Fitting a helical minibinder to a DUF4351 domain-containing protein

The chemical problem here is covering a largely hydrophobic, helical surface that has charged and polar groups along its edges. Burying nonpolar side chains is generally favorable, but they have to fit, and any polar group that loses its water needs a new partner. The target is a DUF4351 domain-containing protein from a Poribacteria bacterium, possibly just one domain of it.

Target sequence: MKPPTGINIERWVQACVTATRAAPVDQETQVDLLYGISVFGGIVYNAELLDRLIPEELMLESKTYQRQRERILRENTIENTLALLKRRFRTEEVSALTPALQNINDLERLQQLLVAVPEMQSLETFEQMLHE

Starting binder, an 88-residue minibinder: NFIRKFVLFVAKVLLKRLKKLLPIVKKEAEKKGYPEELKYIIELIEKLISILQYKVDNDKEFTKEDAESIFYILQDIVYNVVTYWENN

Predicted complex (target, then binder):
Amino acid sequence: MKPPTGINIERWVQACVTATRAAPVDQETQVDLLYGISVFGGIVYNAELLDRLIPEELMLESKTYQRQRERILRENTIENTLALLKRRFRTEEVSALTPALQNINDLERLQQLLVAVPEMQSLETFEQMLHE
Amino acid sequence: NFIRKFVLFVAKVLLKRLKKLLPIVKKEAEKKGYPEELKYIIELIEKLISILQYKVDNDKEFTKEDAESIFYILQDIVYNVVTYWENN
């Protein structure tokens, strides 16, 4: 069901968010529906608009979504780090660093290592930085 | 990439939620003699499950057209569920 022509998309989305909050379902179901609306609506429209209209407190209270977001960011950062190291040093031995990178829980540290790859003169120099 | 992986995760959660909701709506429909409003809601839920299941099973990327379909079907489900239960 597309919004009718001439209707403000913001008002239409707000009506759907209000309806979801009023639905006779538990809070976990409301959160799952709102995340679905937010994520898929954000692909179609303005993500900033949807963030403003969907209750941030309800979205942030879902530890399931926050934990998964953190895990995916860590996995992507590790994958990108290994890919850049392989390209820069042209060796398959970078795969041996996977367990050490996976042991780093701090996302900021992983991101620091990723952005450091272009400045490294050798794989051994990167490995030394990894263990600092 | 992060966007692709997170969208897929949200799709999996939504799919699981919809599979839990479907029998609840079907049970209500059976109890009430399958009014048109509940038949429509069931049809929407089944359609969305089919779309999401296909994408999840085949590790497909969600295009803008996919997201548009999912977004509007989801909103239509919510609107009709709320409207039905407000009047019943």

Every structure and outcome here is a model's prediction rather than an experimental result. All substitutions are in the binder, and each mutant is built on and compared with the baseline, meaning the best design so far.

Take p.Val82Gly first: predicted binding to the target goes up. Val82, in helix 3, packs against target Ala19 and Ala23, whereas glycine only grazes that patch. Meanwhile, binder Leu14 gains contact with target Leu33, Gly36 and Phe40, though some packing is lost elsewhere. Removing the branched side chain may let the helices settle closer to the target. This becomes the baseline.

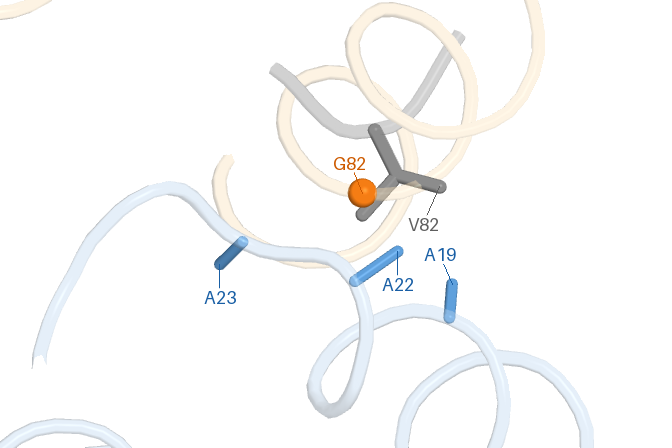
The p.Val82Gly site with target Ala19, Ala22 and Ala23, showing the old side chain in gray, the new in orange and target residues in blue. Each close-up shows one of several predicted models, with close polar atoms joined by dashes; only those that persist from model to model count as bonds in the text.

Here's the deal with p.Lys5Arg: it is expected to bind about the same. Lys5, in helix 1, touches target Ile72, hydrogen-bonds to Asn76 and forms a salt bridge with Glu79. Arginine keeps those and adds a bridge to target Glu75, which may be too exposed to water to count for much. Lys5 stays.

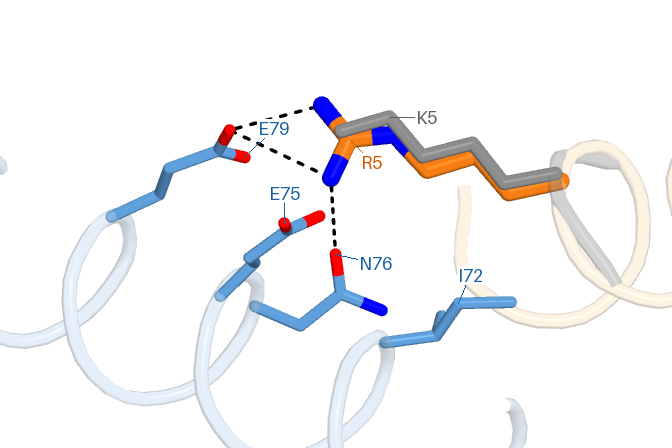
The p.Lys5Arg site with target Ile72, Glu75, Asn76 and Glu79.

Following p.Phe6Lys, predicted affinity increases over the baseline. Phe6, in helix 1, lies against target Tyr35, Tyr65, Arg69 and Ile72, while lysine only brushes Tyr35, Val39 and Gln68. Binder Val10 gains packing on target Tyr35, and binder Phe2 leaves target Arg69 and Leu73. Perhaps the rigid ring props this end of the helix in a less favorable position. Lys6 is carried forward.

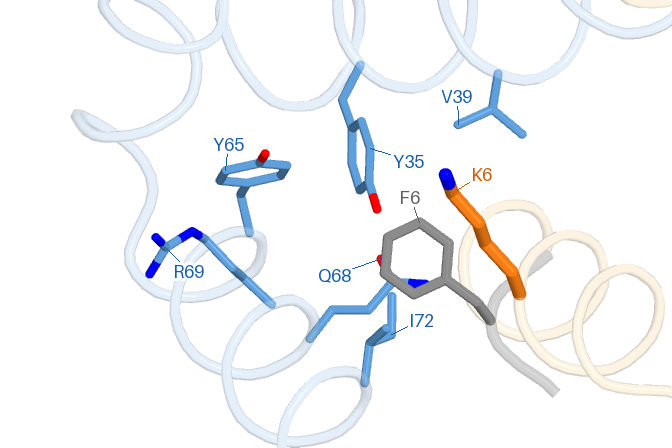
The p.Phe6Lys site with target Tyr35, Val39, Tyr65, Gln68, Arg69 and Ile72.

In short, p.Val7Ile leaves predicted binding level. Both side chains sit against target Phe40 and Ile43, so valine apparently covers this hydrophobic spot well enough without an extra carbon. Val7 stays.

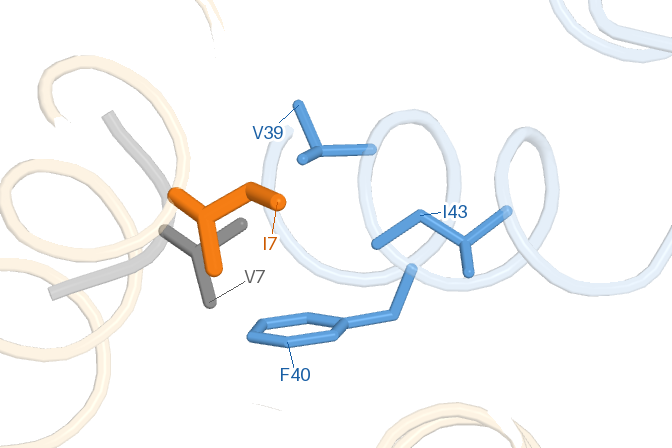
The p.Val7Ile site with target Val39, Phe40 and Ile43.

The mutant combining p.Phe9Tyr, p.Tyr72Asp and p.Gln75Ala is predicted to bind better. In helix 1, Tyr9 keeps phenylalanine's packing on target Thr64 and Gln68 and adds a hydrogen bond to the Thr64 backbone. In helix 3, Tyr72 lies across the target's N-terminal residues and Ile9 and hydrogen-bonds to its Tyr45, which Asp72 scarcely reaches. Ala75 keeps glutamine's contact with target Trp12 but loses Cys16 and Ile37.

Binder Phe71 now reaches target Trp12, and binder Val78 reaches target Ile37. Smaller neighbors may let these hydrophobic residues seat better, but this mutant can't assign credit to any single substitution. All three join the baseline.

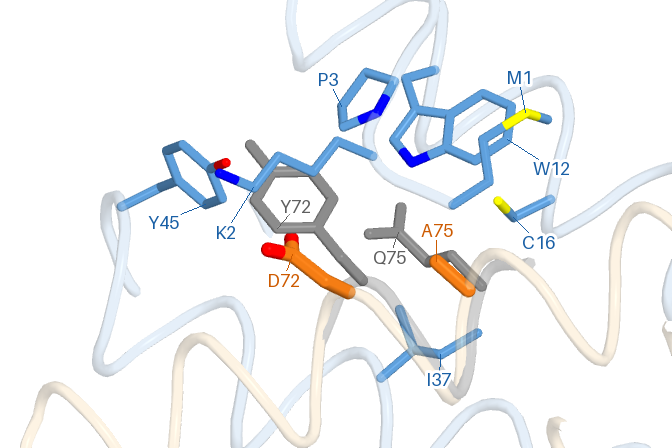
The p.Tyr72Asp and p.Gln75Ala sites with target Met1, Lys2, Pro3, Trp12, Cys16, Ile37 and Tyr45.

With p.Glu68Asp, computed affinity is maintained. The shorter acid keeps this helix 3 position against target Val44 and adds a salt bridge to target Lys2. Pairing with a potentially mobile chain end may be worth little. Glu68 stays.

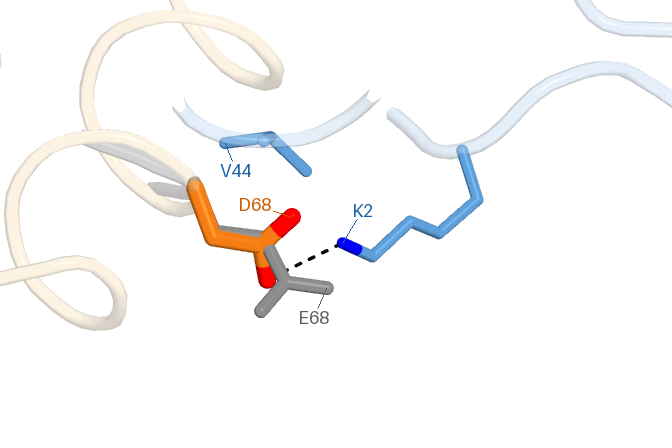
The p.Glu68Asp site with target Lys2 and Val44.

For p.Glu68Lys, the predicted direction is flat. Lysine rests on target Val44 just as glutamate does, which suggests the sign of the charge matters little here. The baseline is unchanged.

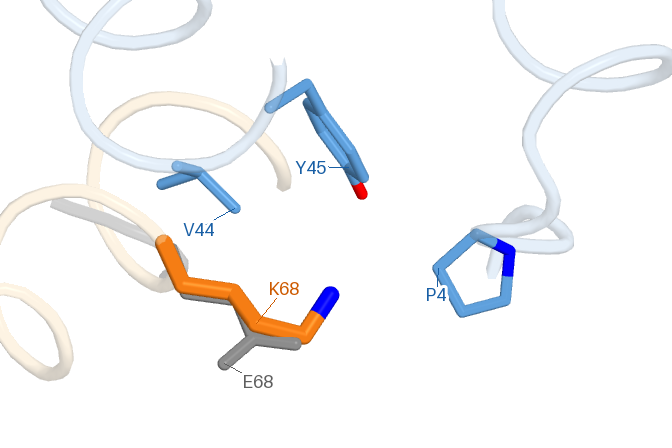
The p.Glu68Lys site with target Pro4, Val44 and Tyr45.

Put p.Ile24Leu, p.Leu44Ile and p.Phe62Met together and the binder is expected to bind about as well as before. Ile24, in helix 1, packs on target Pro24, while leucine only skims Pro24 and Val25. Position 44, in helix 2, has no lasting target contact either way. In the loop, methionine loses Phe62's contact with target Phe40. These contacts look dispensable, although opposing effects could cancel. None of the substitutions is kept.

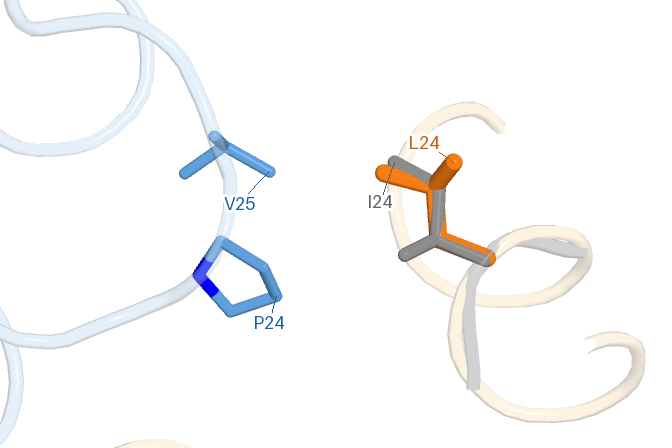
The p.Ile24Leu site with target Pro24 and Val25.

Predicted affinity also holds after p.Phe62His. The more polar ring gives up the packing on target Phe40 and finds no stable replacement. Other binder residues also cover Phe40, which may explain the tolerance. Phe62 stays.

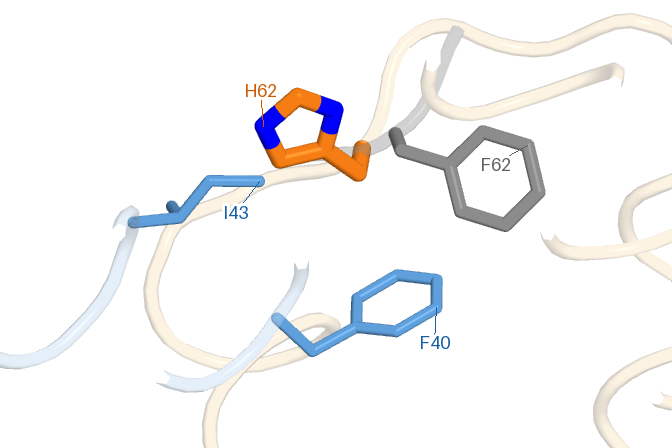
The p.Phe62His site with target Phe40 and Ile43.

The summary for p.Val13His is no real change in predicted binding. Val13, in helix 1, packs on target Asp32 and Thr64, whereas histidine makes only glancing contact with Thr64 and Gln68. Binder Tyr9 loses its hold on target Thr64, while binder Lys5 gains a salt bridge to target Glu79, so the shifts may offset each other. Val13 stays.

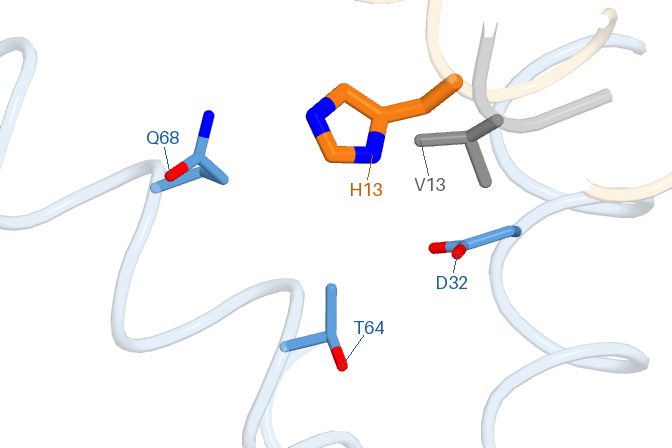
The p.Val13His site with target Asp32, Thr64 and Gln68.

As for p.Tyr40Gln, it is modelled to bind much like the baseline. Neither side chain at this helix 2 position holds on to the target. Binder Asp72 picks up target Met1 and binder Lys20 loses its hydrogen bond to target Thr29, with no evident net effect. Tyr40 stays.

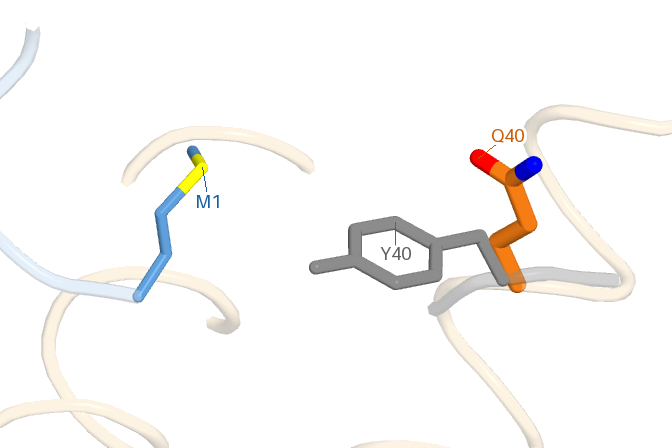
The p.Tyr40Gln site with target Met1.

Computed affinity following p.Lys20Glu is about the same. Lys20, in helix 1, forms a salt bridge with target Asp26 and a hydrogen bond with Thr29. Glutamate loses both, but binder Arg17 takes over hydrogen bonding to Thr29, which may cushion the charge reversal. Lys20 stays.

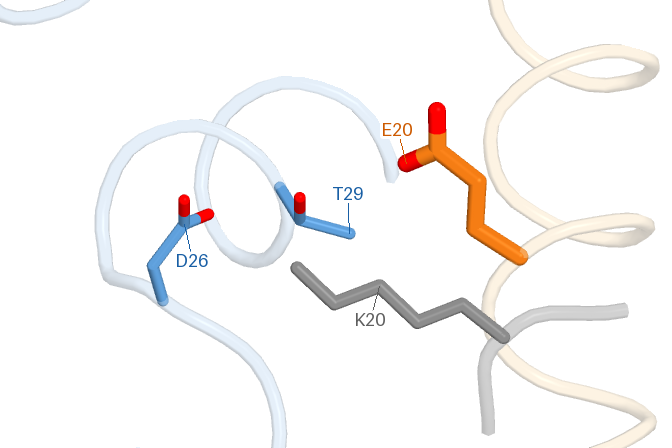
The p.Lys20Glu site with target Asp26 and Thr29.

The reversion p.Tyr9Phe moves predicted binding neither up nor down. Without the hydroxyl, the hydrogen bond to the target's Thr64 backbone goes, but the ring still packs on Thr64 and Gln68 and adds Tyr35. That points to positions 72 and 75 as the likelier source of the earlier gain, without separating them. Tyr9 stays.

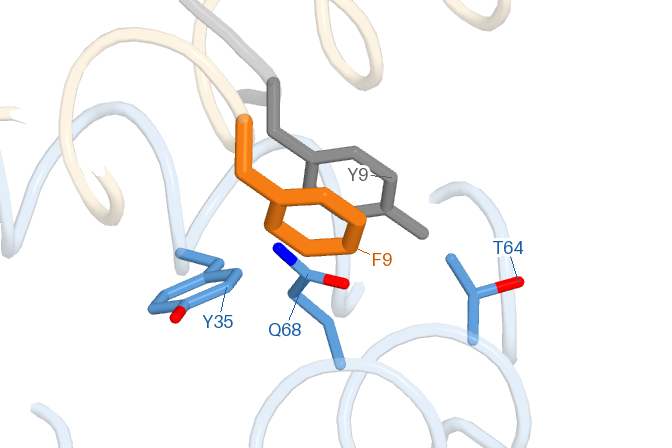
The p.Tyr9Phe site with target Tyr35, Thr64 and Gln68.

Here's how p.Glu68Phe fares: it is expected to bind about the same. The ring packs on target Val44 and finds no new partner, while binder Phe71 loses target Trp12. Acidic, basic and aromatic residues all perform alike here, suggesting a permissive edge position. Glu68 stays.

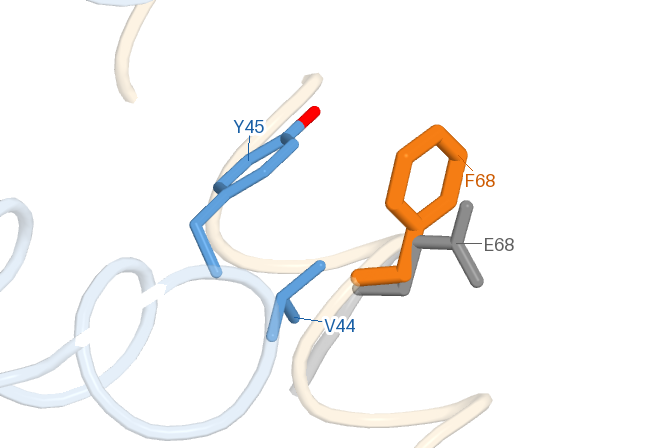
The p.Glu68Phe site with target Val44 and Tyr45.

Following the reversion p.Lys6Phe, predicted affinity decreases. The ring packs on target Tyr35 and Arg69, replacing lysine's light contacts, and binder Phe2 returns to target Arg69 and Leu73. Further along, binder Tyr9 and Val13 both lose target Thr64. This fits the idea that a ring at position 6 gains local contacts but seats helix 1 less well. Lys6 stays.

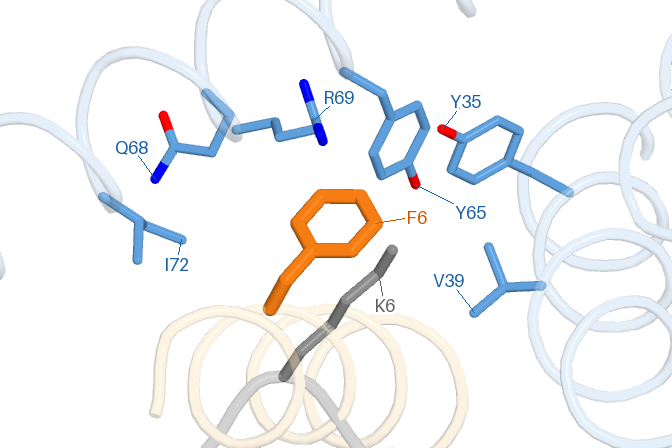
The p.Lys6Phe site with target Tyr35, Val39, Tyr65, Gln68, Arg69 and Ile72.

For p.Tyr40Glu, predicted binding shows no clear movement. Like tyrosine and glutamine, glutamate makes no persistent target contact, so the position seems to lie outside the interface. The baseline stands.

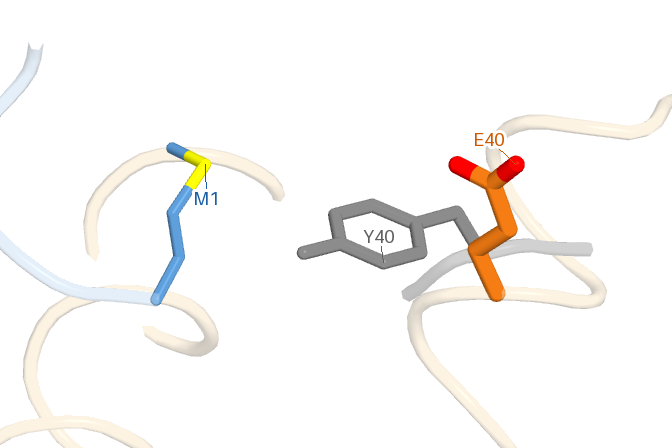
The p.Tyr40Glu site with target Met1.

The p.Ile70Leu mutant is predicted to bind about as well as the baseline. Either isomer packs on target Phe40 from helix 3, though with leucine, binder Val7 and Phe62 lose that ring. The spot appears to accept either aliphatic shape. Ile70 stays.

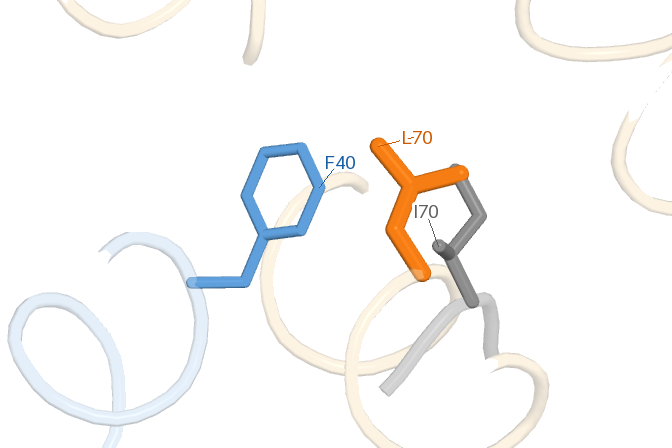
The p.Ile70Leu site with target Phe40.

The best design overall therefore carries p.Phe6Lys, p.Phe9Tyr, p.Tyr72Asp, p.Gln75Ala and p.Val82Gly. It is predicted to bind far better than the starting design, and its interface is modelled with confidence.

Final binder: NFIRKKVLYVAKVLLKRLKKLLPIVKKEAEKKGYPEELKYIIELIEKLISILQYKVDNDKEFTKEDAESIFDILADIVYNVGTYWENN

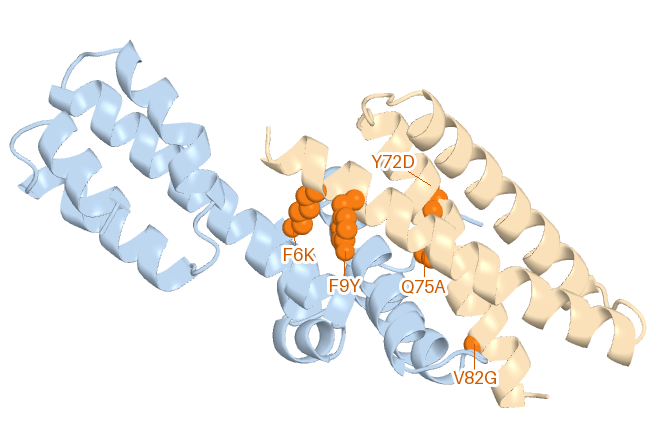
The whole final complex, with the target in pale blue, the binder in pale orange and side chains that differ from the start as orange spheres.

For this target, the predictions favor a hydrophobic core supplied by helices 1 and 3. Binder Phe71 sits among target Ile9, Trp12, Val13, Ile37, Phe40, Gly41 and Tyr45. Binder Val10, Leu14, Leu74 and Val78 cover the target helix running from Leu33 to Phe40. These binder positions are never varied, so their importance is inferred from contacts, as is that of the salt bridge from binder Arg17 to target Asp32. Valine or isoleucine suits binder position 7, isoleucine or leucine suits 70, and either tested aromatic ring suits 9.

Around that core, the predictions favor less bulk: glycine at 82 facing the target's alanines, flexible lysine at 6, and the smaller Asp72 and Ala75 as a pair. The things to avoid are phenylalanine at 6 and, probably, crowding along helix 3. Positions 40, 62 and 68 tolerate varied chemistry, and extra salt bridges at the edge bring no clear predicted gain.